# Side-chain swaps in a nanobody against an Arabidopsis ubiquitin-fold protein

The target is a membrane-anchored ubiquitin-fold protein from Arabidopsis.

Target sequence: MPEEDLVELKFRLYDGSDVGPFQYSPTATVSMLKERIVSEWPKDKKIVPKSASDIKLINAGKILENGKTVAQCKAPFDDLPKSVITMHVVVQPSPTKARPEKKIEKEEAPQRSFCSCTIM

Starting nanobody, numbered sequentially along the chain: QVQLVESGGGLVQAGGSLRLACIASGRTSSIIATAWFRQAPGKEREFVAAIRSRGGSTYYGESVKGRFTISRDNAKNTVYLQMNRLKPEDTAVYFCAAKASVYDSDGYLIDKIFWGQGTQVTVSS

Co-folded model of the target and the binder:
């Protein structure tokens, strides 16, 4: 694929940090992205996926299906010049469900999930 | 949450001008970029113009470059699309969209796209 056909992707992890950006063919599949993310997972994270099946990718609020290509997963704004597509990575089970005992006693259960909505 | 309301559409003769407004409400400080798209009947949605919140960089589709201008009034939380030298080919429903950082139900900060209802622009020859 010529260089101008590649798509630049960045993966945002649960702690707000990013992996990438990396360039991918628009024909690369979501399953291929998940395999790459697992292999490139930063070693210093407390939550580590065991395999590609342990993660979800989300773009623009939509969960991406394994059989879809990068091109099929593009959302509005993703075609702007020099765009870097940021995909959200969720590890399953969600790391926000872990509650170390050392958390402060004022913290409400389940505090990380204060019903923050992913809807508009 | 971000809500967008468009206004300013209507019927205009070719060569004329219209100004569309996209008024944002809710968590407007979380908006990363605002854009206009348009869709004519039987056609795919087409990018028209975008403006980034940080830095104010603007981008235009080739079919409108030089004729349309996107701008922002932060005090009013409003993004405008000034459309000059309108052609019948500009006839479409125009949609405002915003990309914003919001928290999902699990507390993760994610980027999400919010849409307005659309406003009809009709250019007669």
């Amino acid at each position: 694929m010529p260089e101008e056909d590649l798509v630049e992707l960045k993966f945002r992890l649960y702690d707000g940090s990013d992996v990438g950006p990396f360039q991918y063919s628009p024909t690369a599949t979501v399953s291929m992205l998940k395999e790459r993310i697992v292999s490139e997972w930063p070693k210093d994270k407390k939550i580590v996926p065991k395999s590609a099946s342990d993660i979800k990718l989300i773009n623009a609020g939509k969960i991406l299906e394994n059989g879809k290509t990068v091109a099929q997963c593009k959302a509005p704004f993703d075609d702007l010049p020099k765009s870097v597509i940021t995909m959200h990575v969720v590890v399953q089970p969600s790391p926000t469900k872990a509650r170390p005992e050392k958390k402060i006693e004022k913290e409400e259960a389940p505090q990380r999930s204060f019903c923050s909505c992913t809807i508009m | 949450q971000v809500q967008l309301v468009e206004s300013g559409g209507g019927l205009v003769q070719a060569g004329g001008s219209l100004r569309l407004a996209c008024i944002a409400s809710g968590r407007t400080s979380s908006i990363i970029a605002t854009a206009w798209f348009r869709q004519a009947p039987g056609k795919e949605r087409e990018f028209v113009a975008a403006i980034r919140s940080r830095g104010g960089s603007t981008y235009y589709g080739e079919s409108v470059k030089g004729r349309f201008t996107i701008s922002r009034d932060n005090a009013k939380n409003t993004v405008y699309l000034q459309m000059n030298r309108l052609k019948p080919e500009d006839t479409a429903v125009y949609f405002c969209a915003a990309k914003a950082s919001v928290y999902d139900s699990d507390g993760y900060l994610i980027d999400k796209i919010f849409w307005g209802q659309g406003t009809q622009v009709t250019v007669s020859s």

Every structure here, and every gain, loss or lack of change in binding, is computed rather than measured.

## Glycine in place of Ala33, asparagine in place of Asp106, phenylalanine in place of Ile113

The nanobody's Ala33 rests against target Phe77, Asp106 grazes target Ser94, and Ile113 lies against target Ala60, Pro76 and Phe77. This mutant is predicted to bind worse and is set aside. It has no reliable pose, so contacts cannot explain the loss.

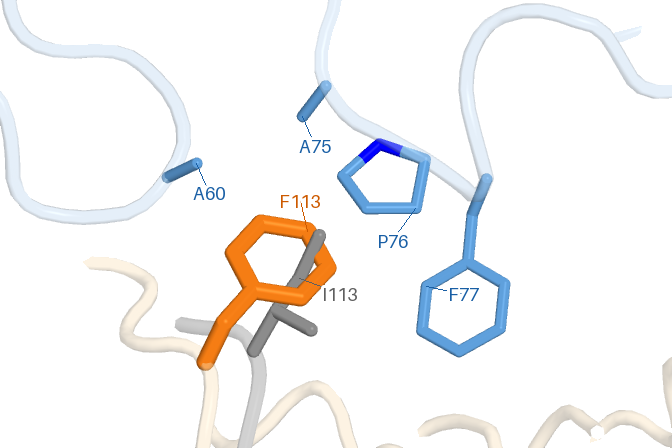
Phenylalanine in place of Ile113 near target Ala60, Pro76 and Phe77, with the old side chain gray, the new one orange and the target blue. Throughout, dashed lines are the polar contacts of just the one model drawn; the text goes by what most predictions agree on, which may be fewer bonds.

## Leucine in place of Tyr108

Tyr108, in CDR3, leans on target Tyr14, Val90 and Pro95. With leucine, predicted binding is stronger, and this becomes the best design so far.

The pose shifts, bringing Leu108 against target Arg12 and His88. The nanobody also gains hydrogen bonds from its Leu109 backbone to target Arg12, and from Arg52 to the backbone of target Pro81. The smaller side chain probably lets it settle where these bonds can form.

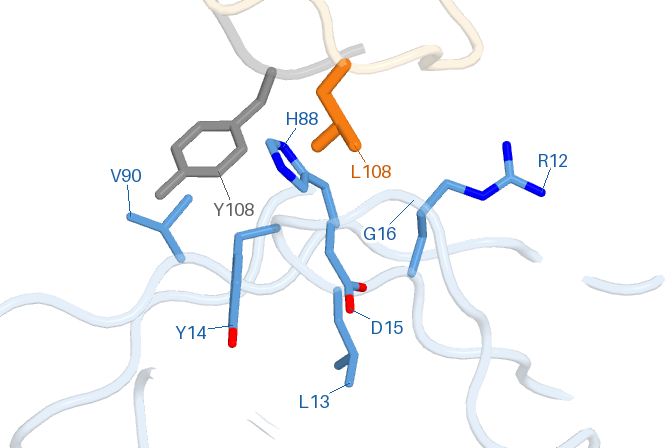
Leucine in place of Tyr108, with target Arg12, Tyr14, His88 and Val90.

## Leucine in place of Ile32, threonine in place of Asp104, leucine in place of Lys112

Ile32 and Lys112 have no lasting contact with the target, while Asp104 brushes its His88. The combination is computed to be favorable and is carried forward as the best design so far.

The nanobody moves, and its Ile113 leaves target Pro76. Leu32 and Thr104 make no consistent contact, and Leu112 skims target Ala60, Gly61 and Ile119. An uncharged side chain may suit that nonpolar patch, but no swap can be credited individually.

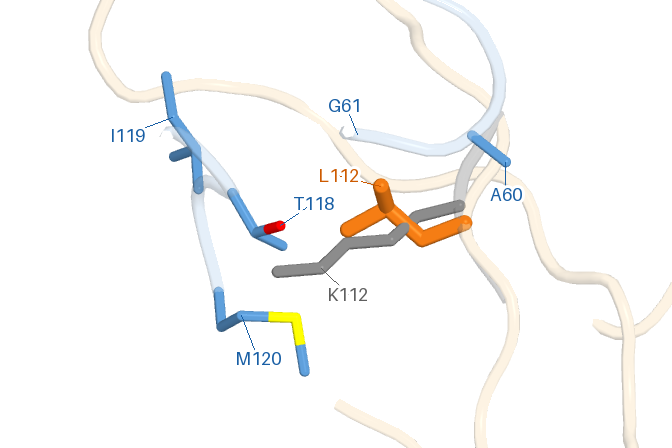
Leucine in place of Lys112, with target Ala60, Gly61 and Ile119.

## Glutamate in place of Arg54

Arg54, in CDR2, does not engage the target. Reversing its charge leaves predicted binding essentially unchanged, and the swap is not kept. Glu54 also stays clear, which probably explains the tolerance.

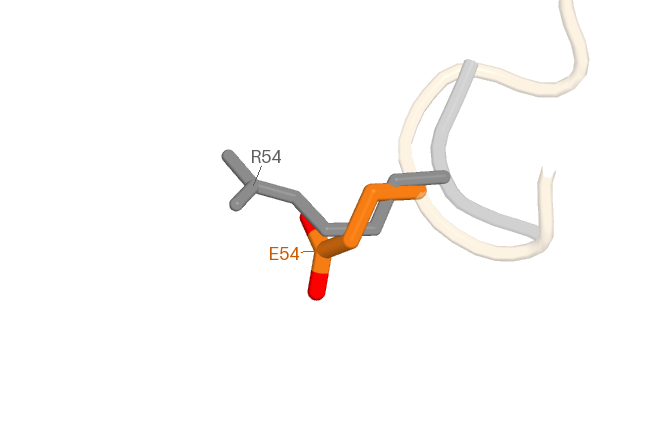
Glutamate in place of Arg54, with no target residue close enough to draw.

## Alanine in place of Arg52

Arg52, also in CDR2, lies against target Leu80 and hydrogen-bonds to the backbone of target Pro81. Predicted binding is much weaker with alanine, so arginine stays. The pose changes and both interactions disappear. A methyl group presumably lacks the reach, and it cannot donate a hydrogen bond.

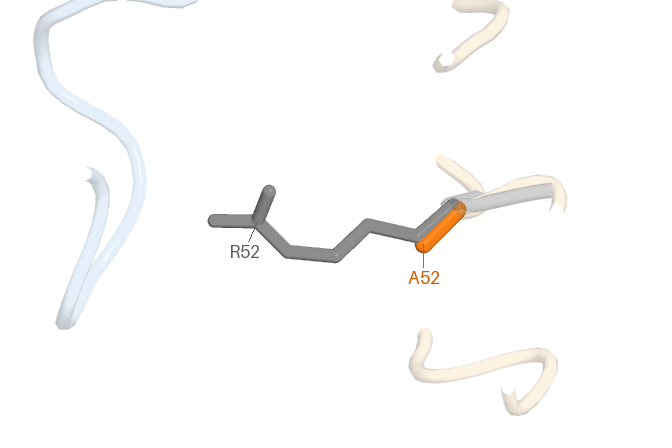
Alanine in place of Arg52, overlaid in the new pose with no target residue in range.

## Serine in place of Arg52, leucine in place of Ala97, lysine in place of Leu109

Arg52 holds target Leu80 and Pro81, Ala97 touches target Phe77, and the Leu109 backbone bonds to target Arg12. The mutant is predicted to bind far worse and is dropped.

In the altered pose, Leu97 meets target Pro76 and Phe77, but Ser52 loses contact and Lys109 only grazes target Arg12 and His88. Losing both hydrogen bonds plausibly outweighs the added packing.

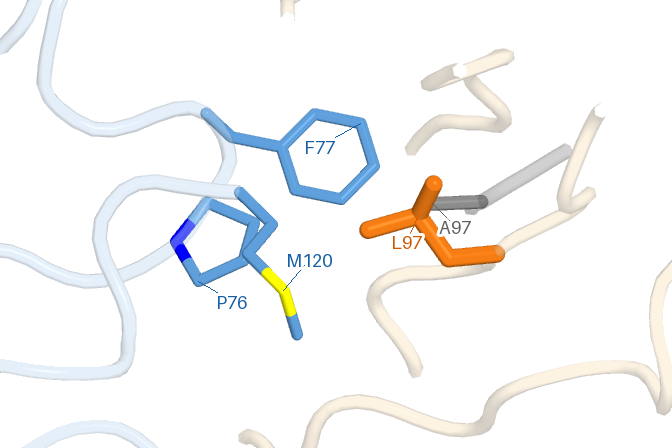
Leucine in place of Ala97, with target Pro76, Phe77 and Met120.

## Leucine in place of Arg52

This swap alone replaces the side chain that meets target Leu80 and Pro81. It is computed to be unfavorable, though less severely than alanine, and is not retained.

Leu52 finds no lasting partner, while the nanobody shifts and its Ile113 regains target Pro76. Hydrophobic bulk apparently cannot replace arginine's length and polar tip.

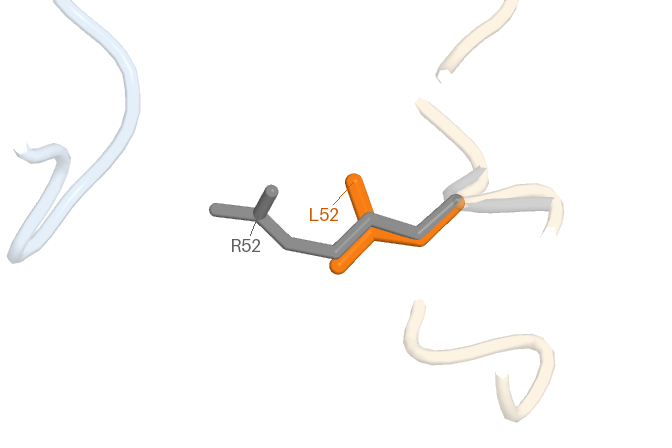
Leucine in place of Arg52, overlaid in the new pose with no target residue nearby.

## Histidine in place of Arg52, phenylalanine in place of Leu109, histidine in place of Ile113

Arg52 and Leu109 bond to target Pro81 and Arg12, respectively, and Ile113 touches target Phe77. Predicted binding is far weaker, and the mutant is discarded. No dependable pose emerges, although the single swaps at position 52 suggest that losing arginine contributes.

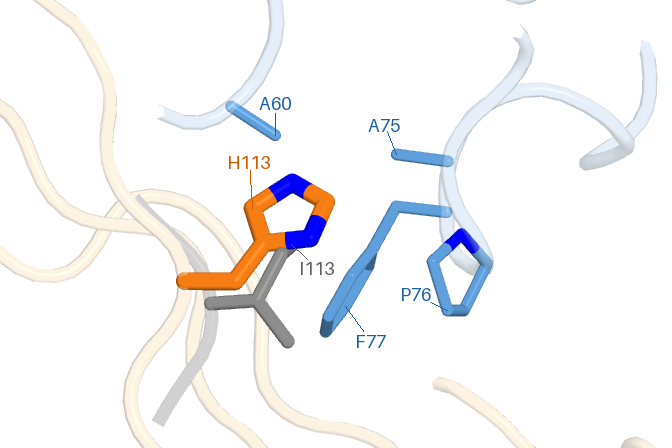
Histidine in place of Ile113, with target Ala60, Pro76 and Phe77.

## Tyrosine in place of Arg52, tyrosine in place of Leu108, isoleucine in place of Leu112

Arg52 engages target Leu80 and Pro81, Leu108 meets target Arg12 and His88, and Leu112 skims the patch around target Gly61. These swaps are computed to be strongly unfavorable, and none is kept.

The nanobody repositions. Its Tyr108 returns to target Tyr14 and Val90, Tyr52 merely brushes target Leu80 and Pro81, and Tyr59 loses target Leu80. Ile112 remains marginal. A loosened CDR2 grip is one likely cause.

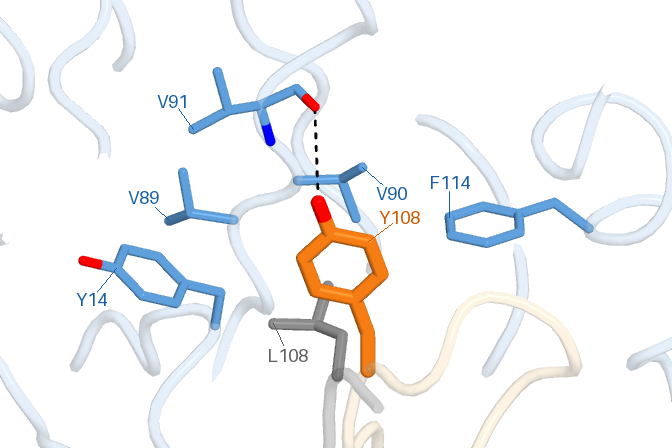
Tyrosine in place of Leu108, overlaid in the new pose with target Tyr14 and Val90.

## Leucine in place of Ala35, valine in place of Ala50, isoleucine in place of Phe114

Ala35 touches target Phe77 and Ala50 touches target Leu80, while Phe114 has no regular partner. The mutant is predicted to bind much worse and goes no further. Its pose is uncertain, but larger side chains at the alanine positions may crowd those target residues.

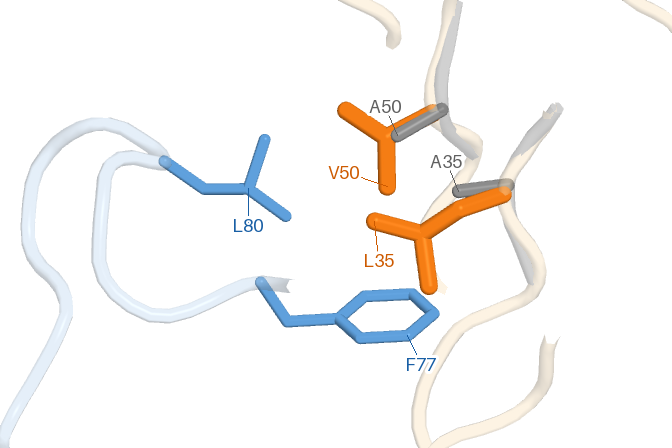
Leucine in place of Ala35 and valine in place of Ala50, laid onto the earlier pose with target Phe77 and Leu80.

## Serine in place of Ala35, isoleucine in place of Arg52, phenylalanine in place of Leu112

Ala35 meets target Phe77, Arg52 holds target Leu80 and Pro81, and Leu112 lies lightly near target Gly61. Together the swaps make predicted binding much weaker, so they are left behind.

After a shift, Ser35 still touches target Phe77 and Phe112 rests on target Gly61. Ile52 only grazes target Leu80, making the missing arginine a likely contributor again.

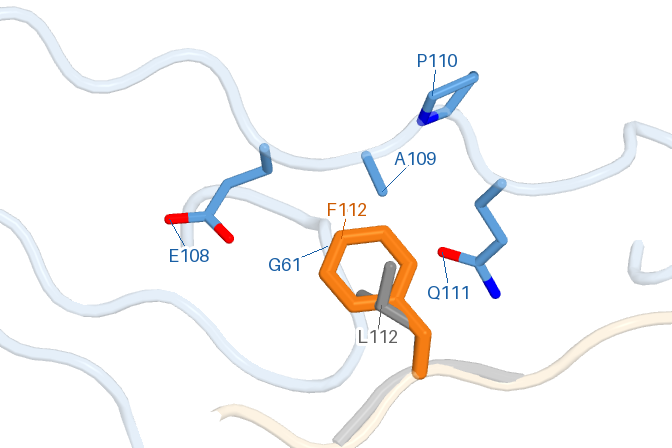
Phenylalanine in place of Leu112, overlaid in the new pose with target Gly61, Pro110 and Gln111.

## Lysine in place of Ala97

Ala97, at the base of CDR3, sits against target Phe77. Lysine is computed to be highly unfavorable, and alanine remains. No credible pose is found, perhaps because a long, charged side chain fits poorly in the nonpolar space around the ring.

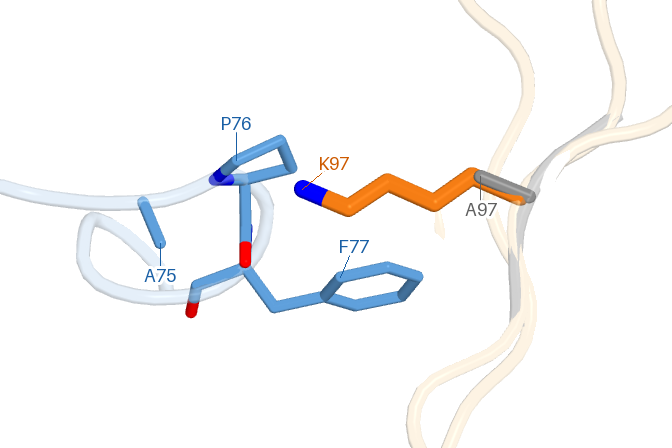
Lysine in place of Ala97, laid onto the earlier pose with target Ala75, Pro76 and Phe77.

## Glycine in place of Lys99, leucine in place of Ser105, leucine in place of Ile113

Lys99 and Ile113 both flank target Phe77, whereas Ser105 makes no sustained contact. Predicted binding is far weaker, and the mutant is passed over. Without a trustworthy pose the cause is unclear, though glycine may remove one wall around the ring.

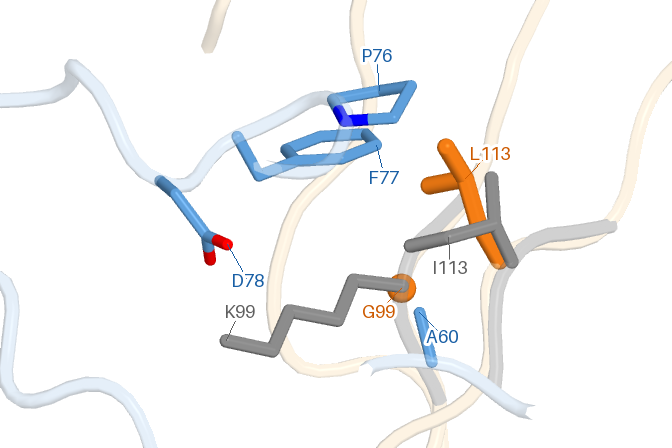
Glycine in place of Lys99 and leucine in place of Ile113, laid onto the earlier pose with target Pro76, Phe77 and Asp78.

## Serine in place of Thr104

Thr104 has no persistent target contact. The mutant is predicted to bind about equally well, and threonine stays. Although the pose moves, Ser104 is likewise unengaged, so the lost methyl group seems to matter little.

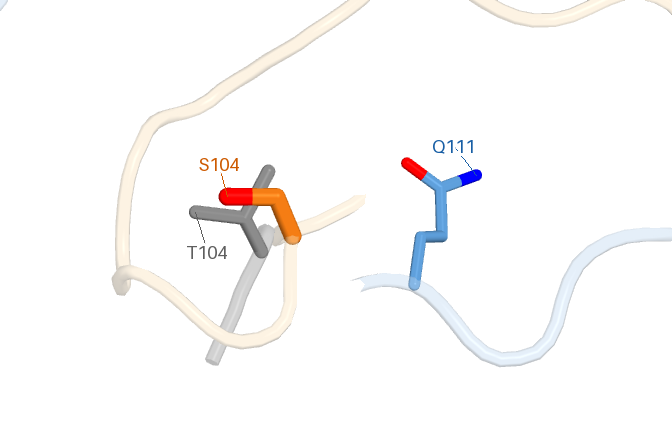
Serine in place of Thr104, overlaid in the new pose with target Gln111.

## Threonine in place of Ala33, glutamate in place of Asp111, threonine in place of Leu112

Ala33 touches target Phe77, Asp111 brushes target Ala60, and Leu112 skims target Ala60, Gly61 and Ile119. This mutant is predicted to bind far worse and is not adopted.

In the shifted pose, Thr33 keeps target Phe77, Glu111 grazes target Ala60 and Thr86, and Thr112 disengages. The nanobody's Phe37 and Ile113 even gain target Phe77 and Pro76, respectively. These contacts do not explain so large a loss.

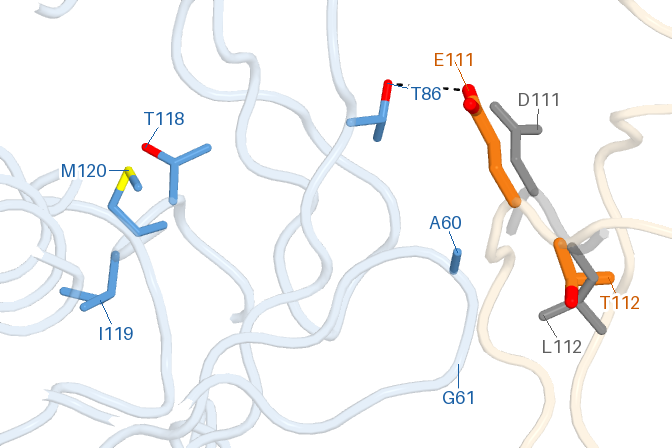
Glutamate in place of Asp111 and threonine in place of Leu112, with target Ala60, Gly61, Thr86 and Ile119.

## Tyrosine in place of Ala97, lysine in place of Leu112, methionine in place of Phe114

Ala97 borders target Phe77, Leu112 brushes the patch around target Gly61, and Phe114 is unengaged. Predicted binding is much weaker, and the best design so far stands. The complex cannot be placed with confidence. Tyrosine may crowd target Phe77, though its effect is not isolated.

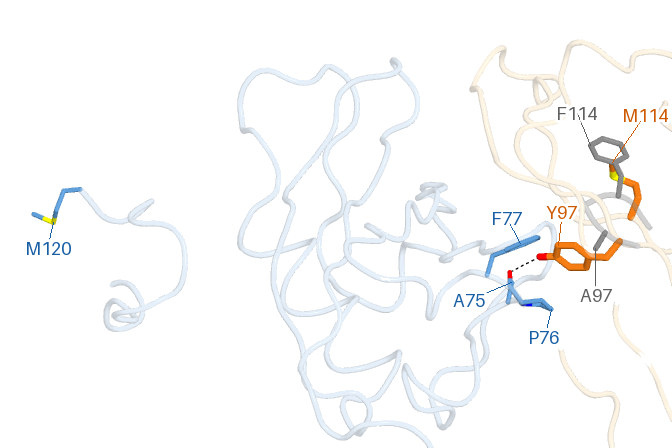
Tyrosine in place of Ala97 and methionine in place of Phe114, with target Pro76, Phe77 and Met120.

## Isoleucine in place of Ala50, glycine in place of Lys99, glycine in place of Leu112

Ala50 meets target Leu80, Lys99 meets target Phe77, and Leu112 skims the patch around target Gly61. The set is computed to be very unfavorable and is dropped. No reliable pose results, leaving crowding at position 50 and lost packing at 99 as possibilities only.

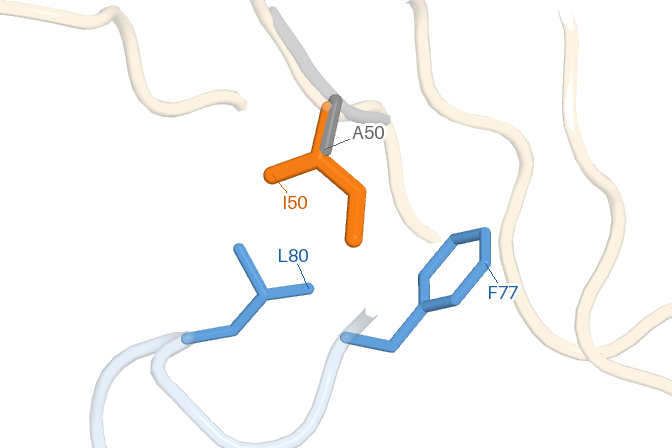
Isoleucine in place of Ala50, laid onto the earlier pose with target Phe77 and Leu80.

## What the target wants from a binder

The best design overall carries Leu32, Thr104, Leu108 and Leu112. It is predicted to bind far better than the starting nanobody, with moderate confidence in the modelled interface.

Final sequence: QVQLVESGGGLVQAGGSLRLACIASGRTSSILATAWFRQAPGKEREFVAAIRSRGGSTYYGESVKGRFTISRDNAKNTVYLQMNRLKPEDTAVYFCAAKASVYTSDGLLIDLIFWGQGTQVTVSS

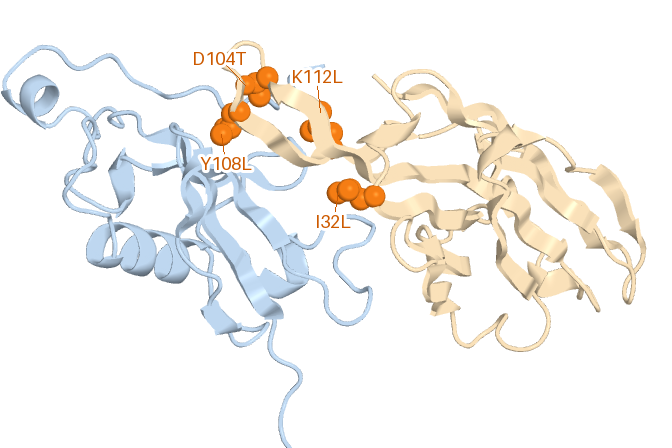
The final complex, with the target pale blue, the nanobody pale orange and the changed side chains as orange spheres.

The predictions favor enclosing the target loop that carries Pro76, Phe77, Leu80 and Pro81. The nanobody surrounds target Phe77 with small alanines at 33, 35 and 97, plus Lys99 and Ile113. Its aromatic Phe37 and Trp115 cover target Pro76, while Phe47, Ala50 and Tyr59 meet target Leu80.

They also favor a long hydrogen-bond donor, arginine, at nanobody position 52 to reach the backbone of target Pro81. At 108, leucine is preferred to tyrosine, lying against target Arg12 and His88 while the neighboring Leu109 backbone bonds to that arginine. Nanobody positions 54 and 104 tolerate the swaps tried singly.

The predictions argue most directly against replacing the nanobody's Arg52 or putting lysine at 97. Enlarging its other interface alanines or removing Lys99 also looks unfavorable, though that evidence comes only from combined swaps.